# Antibody swaps against exodeoxyribonuclease 7 small subunit

An arginine on a helix of the target, exodeoxyribonuclease 7 small subunit, lay at the centre of the site, touched by all three heavy-chain binding loops of the starting antibody Fv.

Target: MAEIKFEDALKRLEEIVGTLEKGGIPLERSLKIFEEGVRLSRLCNKMLDKAEKKVEILMRNDSGELESKPFEQDEE

Starting design: VH: QVQLVQSGAEVKKPGASVKVSCKAFGYNFENYIMHWVRQAPGQGLEWVGWIDPLLGTTRYAQKFQGRVTMTRDTSISTAYMELSRLRSDDTAVYYCARGGLTADLPFESWGQGTMVTVSS VL: DIQMTQSPSSVSASVGDRVTIACQASQYISNDLNWYQQRPGKAPQLLIYKASSLESGVPSRFSGSGSGTDFTLTINSLQPEDFATYYCQQTYSDTLTFGGGTKLEIK

Backbone model:
């Protein structure tokens, strides 16, 4: 039920990196795990980009409002 | 609440193509691998392939290589499976199923299924 | 592709019985094995993942065991709603495969 969070994706990515660094697994399995790592890296970057944009909106709202607003609403 | 809603039943002739859609609700579409599974009448489940909605990358079962194409439109949270050069043994219910963060995770939500009938 | 062989292909049993369904992989798959239940006319539903972990909301009368190549789904004290078809699925390979299914029928 819970939406996948940045911490979940990062934890899985760290596990994958550790597995690849240890070695000793067949090439086909290593390639599968590497592809999963590429996906997780891109997903983590997307989640960070969204968080950065939300922080930028909060910082631009100097009127004393502490609530996050959609970017379109901040434009006018 | 997670929900997958598929396009309606299709009747096709041999040699044609079919494109089934799967619209996702209640979750972040790009975060989860989407799988396609088919089931011929009275038969078992057969995995067709998956698409990564974030990257657009795919993996197909060997049996379907060269005949299946999976795509998605992230702006409308919709996945597609197109099967070409249809033959009578492609008659089946086609399901989309939401997997997990990676392709090895189980399918926790399924669409209602789309019946595709291939007959002369 | 990794072949998954389920046995038996069908089984007749009564409410209250204990049933065991086997699934064998053609090669080593660690514990990357899921079990799904499909009631007639419905989409499949996840029961067990990683060979032995019970999905949320699944009754405790279901259990899974095994690793490597040989796996078992056990249903203790069958209920009327358990009469369905059961599928194993491996996720070890980059091409996923299902077993052929086991139909559990009322005796």
């Amino acid at each position: 039920m819970a939406e996948i969070k940045f911490e979940d994706a990062l934890k899985r990515l760290e596990e994958i990196v550790g597995t690849l660094e240890k070695g000793g697994i067949p090439l086909e399995r290593s390639l599968k795990i590497f592809e999963e790592g590429v996906r997780l890296s891109r997903l983590c970057n997307k989640m960070l980009d969204k968080a950065e944009k939300k922080v930028e909106i909060l910082m631009r709202n100097d009127s004393g409002e502490l609530e996050s607003k959609p970017f379109e609403q901040d434009e006018e | 609440q997670v929900q997958l809603v598929q396009s309606g039943a299709e009747v096709k002739k041999p040699g044609a193509s079919v494109k089934v859609s799967c619209k996702a609700f209640g979750y972040n579409f790009e975060n989860y691998i989407m799988h396609w599974v088919r089931q011929a009448p009275g038969q078992g489940l057969e995995w067709v392939g998956w698409i990564d909605p974030l990257l657009g990358t795919t993996r197909y079962a060997q049996k379907f290589q060269g005949r299946v194409t999976m795509t998605r439109d992230t702006s409308i949270s919709t996945a597609y499976m197109e099967l070409s050069r249809l033959r009578s043994d492609d008659t089946a219910v086609y399901y989309c199923a939401r997997g997990g963060l990676t392709a090895d995770l189980p399918f926790e939500s399924w669409g209602q299924g789309t019946m595709v009938t291939v007959s002369s | 592709d990794i072949q998954m062989t389920q046995s038996p292909s069908s089984v007749s049993a009564s409410v209250g019985d204990r049933v065991t369904i086997a699934c064998q992989a053609s090669q080593y798959i660690s514990n990357d094995l899921n079990w799904y239940q499909q009631r007639p006319g419905k989409a499949p539903q996840l029961l067990i993942y990683k060979a032995s972990s019970l999905e949320s909301g699944v009754p405790s009368r279901f259990s899974g065991s095994g690793s490597g190549t040989d796996f078992t789904l056990t249903i203790n004290s069958l209920q009327p709603e358990d009469f369905a078809t059961y599928y194993c699925q491996q996720t070890y390979s980059d091409t996923l495969t299902f077993g052929g299914g086991t139909k559990l029928e009322i005796k």

All structures and outcomes here were computed, and none was measured in an assay. Numbering runs sequentially along each chain, and binder residues are marked heavy or light.

That arginine, target Arg39, formed a salt bridge with heavy Asp52, while the light chain met the target around Arg29 and Lys32. Each variant was built on and compared with the working design, the best so far.

## 1. Heavy Leu55Ala, light Ser93Pro

Heavy Leu55, in CDR-H2, lay against target Arg39 and Arg42, and the backbone of light Ser93, in CDR-L3, hydrogen-bonded to target Lys32. The variant scored below the starting design. No reliable pose emerged, but alanine may have lost packing, or proline may have strained the loop.

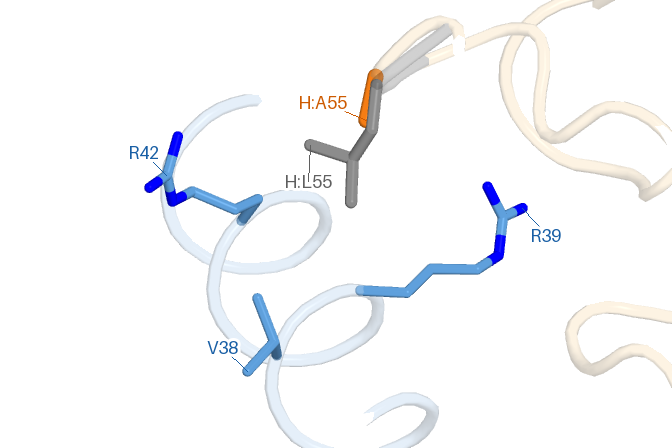
Heavy Leu55Ala laid onto the earlier pose, with the old side chain gray, the new one orange, and target Val38, Arg39 and Arg42 blue. In every panel, a dashed line is a polar contact in that particular model; a bond that most other predictions lack is treated as absent in the text.

## 2. Heavy Leu55Lys, heavy Leu101Ile

Heavy Leu55 covered target Arg39 and Arg42, while heavy Leu101, in CDR-H3, nestled among target Ile4, Ala9, Arg12 and Leu40. The predicted effect was negative, and the binder's placement was uncertain. Lysine beside the arginines could have been repelled, though neither swap was tested alone.

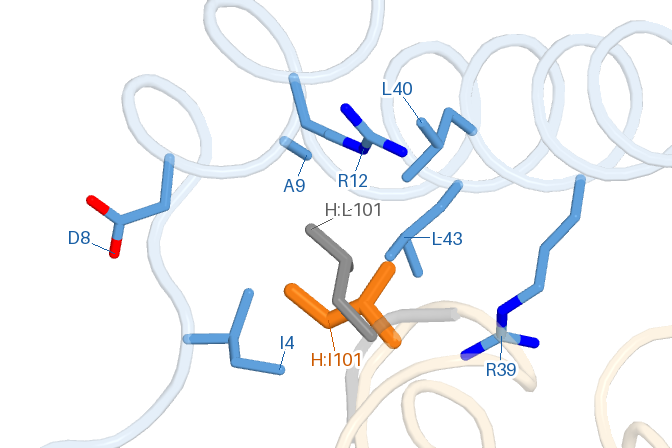
Heavy Leu101Ile on the earlier pose, near target Ile4, Ala9 and Leu40.

## 3. Heavy Asn31Ser, light Tyr92Lys

Heavy Asn31, in CDR-H1, hydrogen-bonded to target Glu3, and light Tyr92, in CDR-L3, rested on target Arg29. Predicted affinity was lower. The new contacts could not be assigned; serine may have fallen short of the glutamate, or lysine may have repelled the arginine.

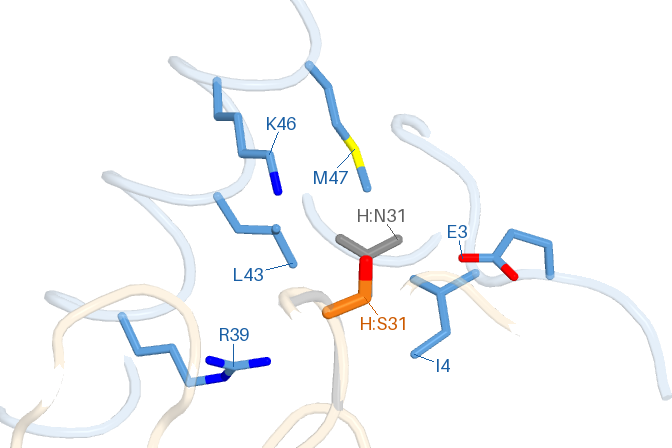
Heavy Asn31Ser on the earlier pose, near target Glu3 and Arg39.

## 4. Heavy Glu30Asp, light Tyr92Phe

Heavy Glu30, in CDR-H1, formed a salt bridge with target Lys46, and light Tyr92 leaned on target Arg29. These conservative swaps were predicted to be damaging and gave no dependable pose. Either the acid's reach or the tyrosine's hydroxyl may have mattered.

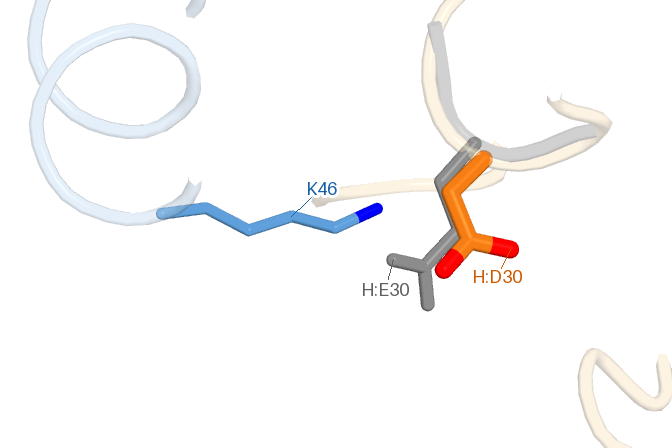
Heavy Glu30Asp on the earlier pose, beside target Lys46.

## 5. Heavy Asn28Asp, heavy Ala103Ser

Heavy Asn28, in CDR-H1, made a backbone hydrogen bond to target Glu3, and heavy Ala103, in CDR-H3, grazed target Glu36. The modelled interaction got stronger, and both swaps entered the working design.

Heavy Asp28 formed salt bridges with target Lys46 and Lys50, despite the like charge of target Glu3 nearby. Heavy Ser103 hydrogen-bonded to target Glu36, and heavy Asn31 to target Lys46. Pairing an acid with the lysines plausibly helped, though the serine may have contributed.

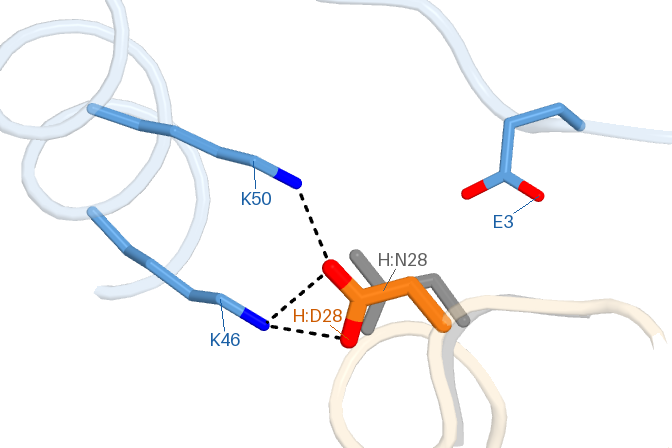
Heavy Asn28Asp with target Glu3, Lys46 and Lys50.

## 6. Heavy Glu108Leu, light Thr91Gln

Heavy Glu108, in CDR-H3, scarcely reached target Met1, and the backbone of light Thr91, in CDR-L3, bonded to target Lys32. This pair scored below the working design. Leucine settled against target Met1 and glutamine kept the backbone bond, but light Asp94 lost its packing against target Lys32. That loss may have outweighed a contact with the chain terminus.

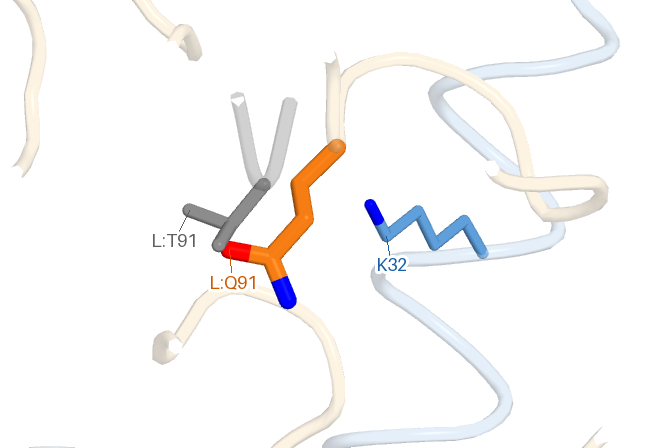
Light Thr91Gln beside target Lys32.

## 7. Heavy Glu30Ala, heavy Tyr32Phe

In CDR-H1, heavy Glu30 paired with target Lys46, while heavy Tyr32 touched target Ile4 and hydrogen-bonded to the backbone of target Ala2 and Ile4. Predicted affinity was far lower, with no trustworthy pose. Removing the carboxylate and the hydroxyl together probably stripped the loop of polar anchors.

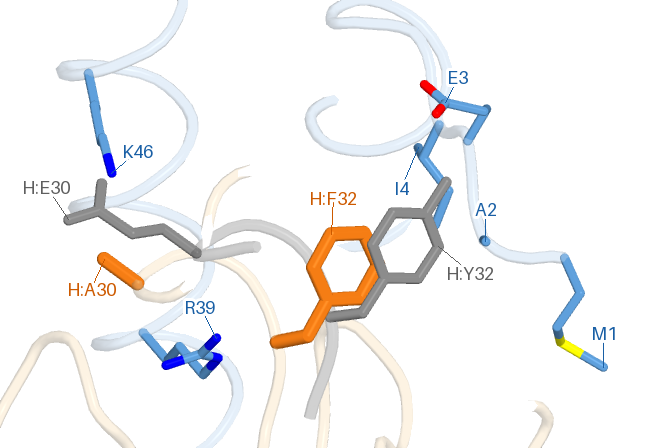
Heavy Tyr32Phe and Glu30Ala with target Ala2, Ile4 and Lys46.

## 8. Heavy Thr102Arg, light Tyr92Trp

Heavy Thr102, in CDR-H3, fitted against target Glu36 and Leu40, and light Tyr92 against target Arg29. The predicted effect was strongly negative. The complex could not be placed with confidence, but either larger side chain may have crowded the interface.

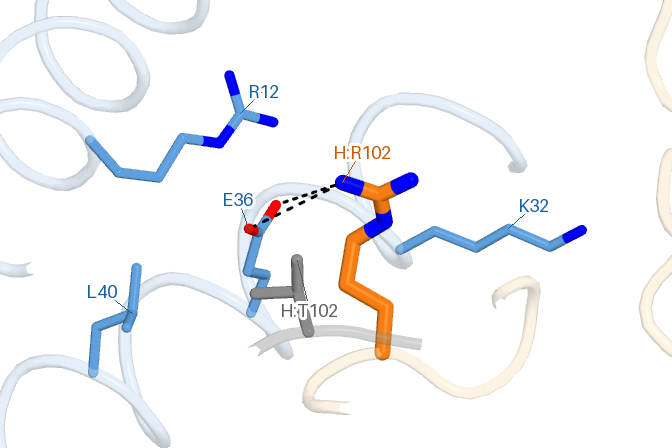
Heavy Thr102Arg among target Arg12, Lys32, Glu36 and Leu40.

## 9. Heavy Glu30Asn, heavy Asp104Lys

Heavy Glu30 bridged to target Lys46, and heavy Asp104, in CDR-H3, bridged to target Arg12 while lying near target Glu36. The modelled interaction got much weaker, and its geometry was unresolved. Both salt bridges were presumably lost, with lysine perhaps adding repulsion from the arginine.

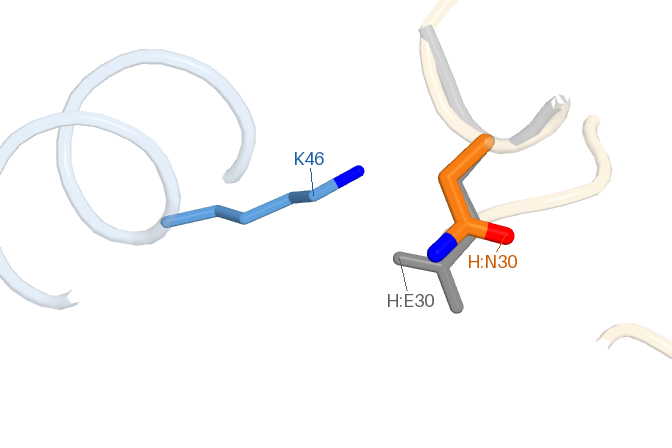
Heavy Glu30Asn on the earlier pose, beside target Lys46.

## 10. Heavy Tyr32Ile, heavy Ile33Asp

Heavy Tyr32 held the target backbone at Ala2 and Ile4, and neighbouring heavy Ile33 lay along target Arg39. The variant scored far below the working design and yielded no convincing pose. Isoleucine could not replace tyrosine's side-chain hydrogen bonds, and another acid may have been costly to bury near an arginine already paired with heavy Asp52.

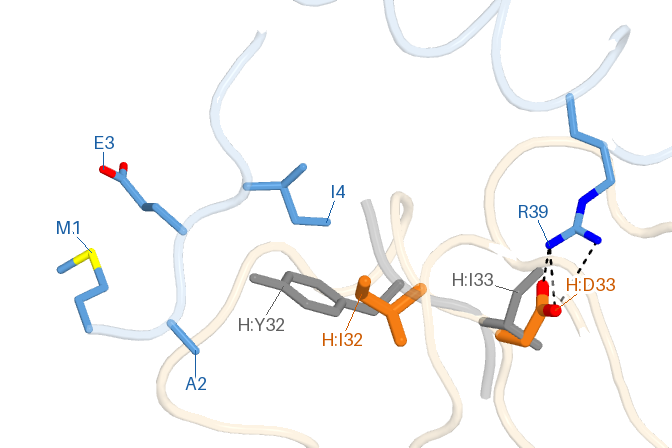
Heavy Tyr32Ile and Ile33Asp with target Ala2, Ile4 and Arg39.

## 11. Heavy Leu54Tyr, heavy Asp104Asn

Heavy Leu54, in CDR-H2, sat against target Arg42 and Leu43, and heavy Asp104 paired with target Arg12. Together the swaps were predicted to be severely damaging. Without a firm pose, an oversized ring and a lost salt bridge both remained possible causes.

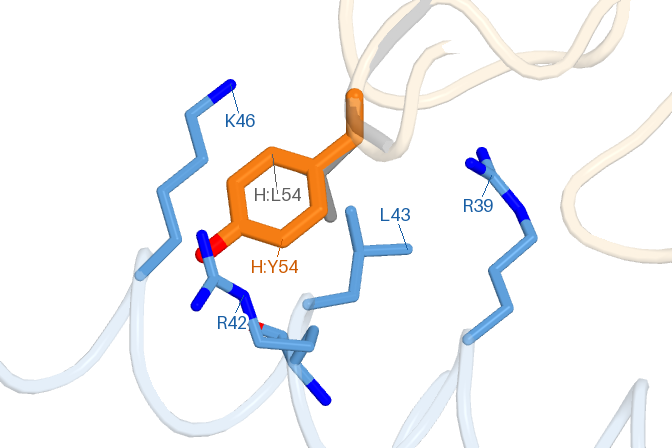
Heavy Leu54Tyr on the earlier pose, near target Arg42 and Leu43.

## 12. Heavy Asp28Asn, light Glu55Gln

Heavy Asp28 bridged to target Lys46 and Lys50, whereas light Glu55, in CDR-L2, had no consistent contact with the target. Predicted affinity was lower. The restored asparagine merely touched target Glu3, and heavy Asn31 lost its bond to target Lys46. Since light Gln55 also stayed out of contact, the missing salt bridges were the likelier cause.

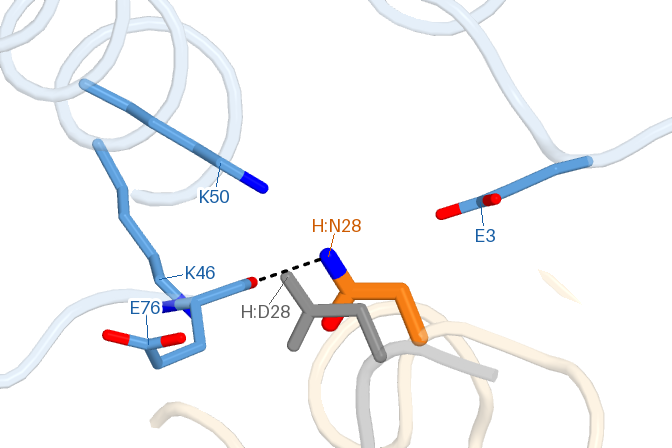
Heavy Asp28Asn with target Glu3, Lys46 and Lys50.

## 13. Heavy Leu54Ile, heavy Leu101Gly

Heavy Leu54 touched target Arg42 and Leu43, and heavy Leu101 filled the space by target Ile4, Ala9 and Leu40. The modelled interaction got weaker. Heavy Ile54 kept the same partners, but glycine retained only a backbone bond to target Arg39, suggesting a cost to emptying the hydrophobic patch.

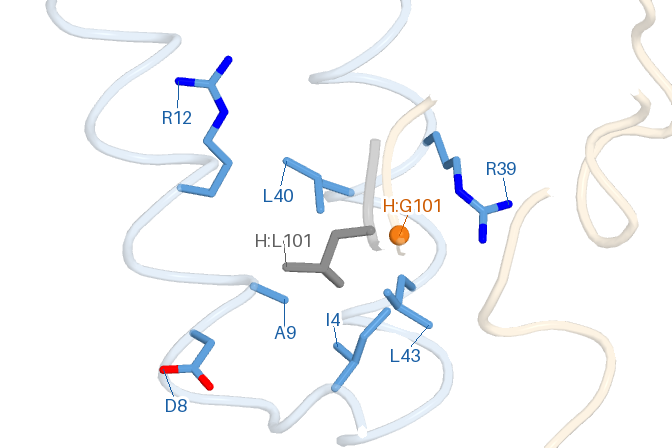
Heavy Leu101Gly with target Ile4, Ala9, Arg39 and Leu40.

## 14. Heavy Leu101Tyr, heavy Ser103Phe

Heavy Leu101 occupied that same patch, and heavy Ser103 hydrogen-bonded to target Glu36. The predicted effect was negative. Tyrosine reached target Ile4 and Leu40 but missed Ala9, and phenylalanine replaced the hydrogen bond with packing. Heavy Tyr32 lost its packing against target Ile4, and heavy Asp104 its bridge to target Arg12, so the rings may have displaced their neighbours.

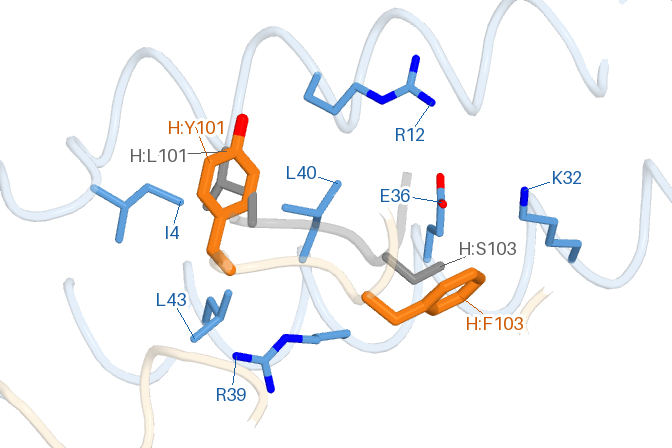
Heavy Leu101Tyr and Ser103Phe with target Ile4, Glu36 and Leu40.

## 15. Heavy Leu101Ile, light Asp94Phe

Heavy Leu101 contacted target Ile4, Ala9 and Leu40. Light Asp94, in CDR-L3, touched target Lys32 and lay near the like charge of target Glu28. The variant scored far above the working design and replaced it.

Isoleucine kept leucine's partners and added target Leu43, while phenylalanine spread across target Glu28, Leu31 and Lys32. Heavy Asn31 also gained contact with target Ile4. Hydrogen bonds were lost from heavy Ser103 to target Glu36 and from light Tyr92 and Ser93 to target Lys32, but broader packing and relief of repulsion probably outweighed them. Neither swap could be credited alone, although the result cast suspicion on heavy Leu55Lys in variant 2.

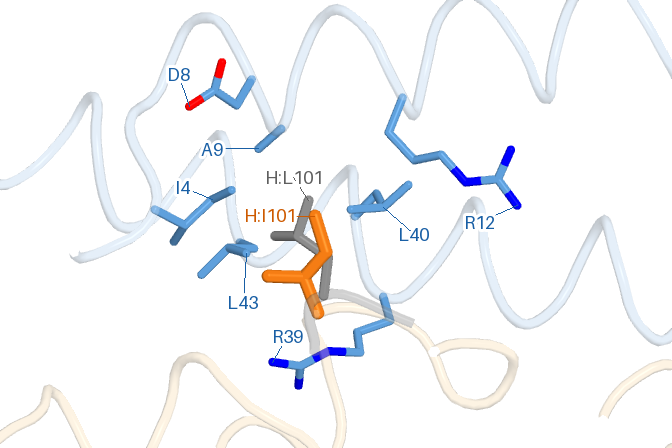
Heavy Leu101Ile with target Ile4, Ala9, Leu40 and Leu43.

## 16. Heavy Arg59Tyr, heavy Asp104Glu

Heavy Arg59, in CDR-H2, formed a salt bridge with target Glu35, as heavy Asp104 did with target Arg12. Predicted affinity was much lower. Glutamate preserved its bridge but no longer rested on target Glu36, and tyrosine only brushed target Glu35. The hydrogen bonds lost in variant 15 returned, while heavy Asn31 lost contact with target Ile4. The broken bridge to target Glu35 seemed the likeliest cause.

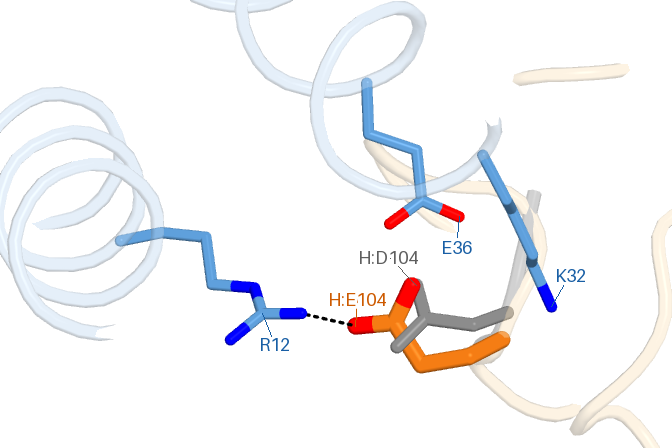
Heavy Asp104Glu with target Arg12, Lys32 and Glu36.

## Final design

Variant 15 was the best overall and scored far above the start. It carried heavy Asn28Asp, Leu101Ile and Ala103Ser with light Asp94Phe, and its interface was predicted with moderate confidence.

Final sequence: VH: QVQLVQSGAEVKKPGASVKVSCKAFGYDFENYIMHWVRQAPGQGLEWVGWIDPLLGTTRYAQKFQGRVTMTRDTSISTAYMELSRLRSDDTAVYYCARGGITSDLPFESWGQGTMVTVSS VL: DIQMTQSPSSVSASVGDRVTIACQASQYISNDLNWYQQRPGKAPQLLIYKASSLESGVPSRFSGSGSGTDFTLTINSLQPEDFATYYCQQTYSFTLTFGGGTKLEIK

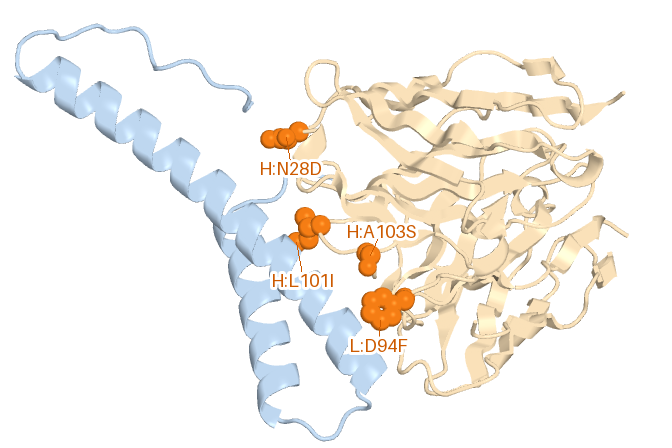
The final complex, with the target pale blue, the binder pale orange and side chains that differ from the start as orange spheres.

## What this target wants from a binder

Because swaps came in pairs, preferences at single positions remained inferences. The predictions favored matched charges: acids at heavy 28 and 30 for target Lys46, the former also reaching Lys50, an acid at heavy 104 for target Arg12, and arginine at heavy 59 for target Glu35. Heavy Asp52 paired with the central target Arg39 but was never varied.

They also favored medium-sized aliphatic side chains at heavy 33, 54 and 55, around target Arg39, Arg42 and Leu43, and at heavy 101, against target Ile4, Ala9 and Leu40. The best model had phenylalanine at light 94 in place of an acid beside target Glu28. It kept heavy Asn31 and Tyr32 for hydrogen bonds to the target's N-terminal segment, and light Tyr92 against target Arg29.

The predictions argued against lysine facing target arginines, bulky residues at heavy 101 to 103, trimming heavy 55 or 101, and shortening or neutralizing heavy Glu30.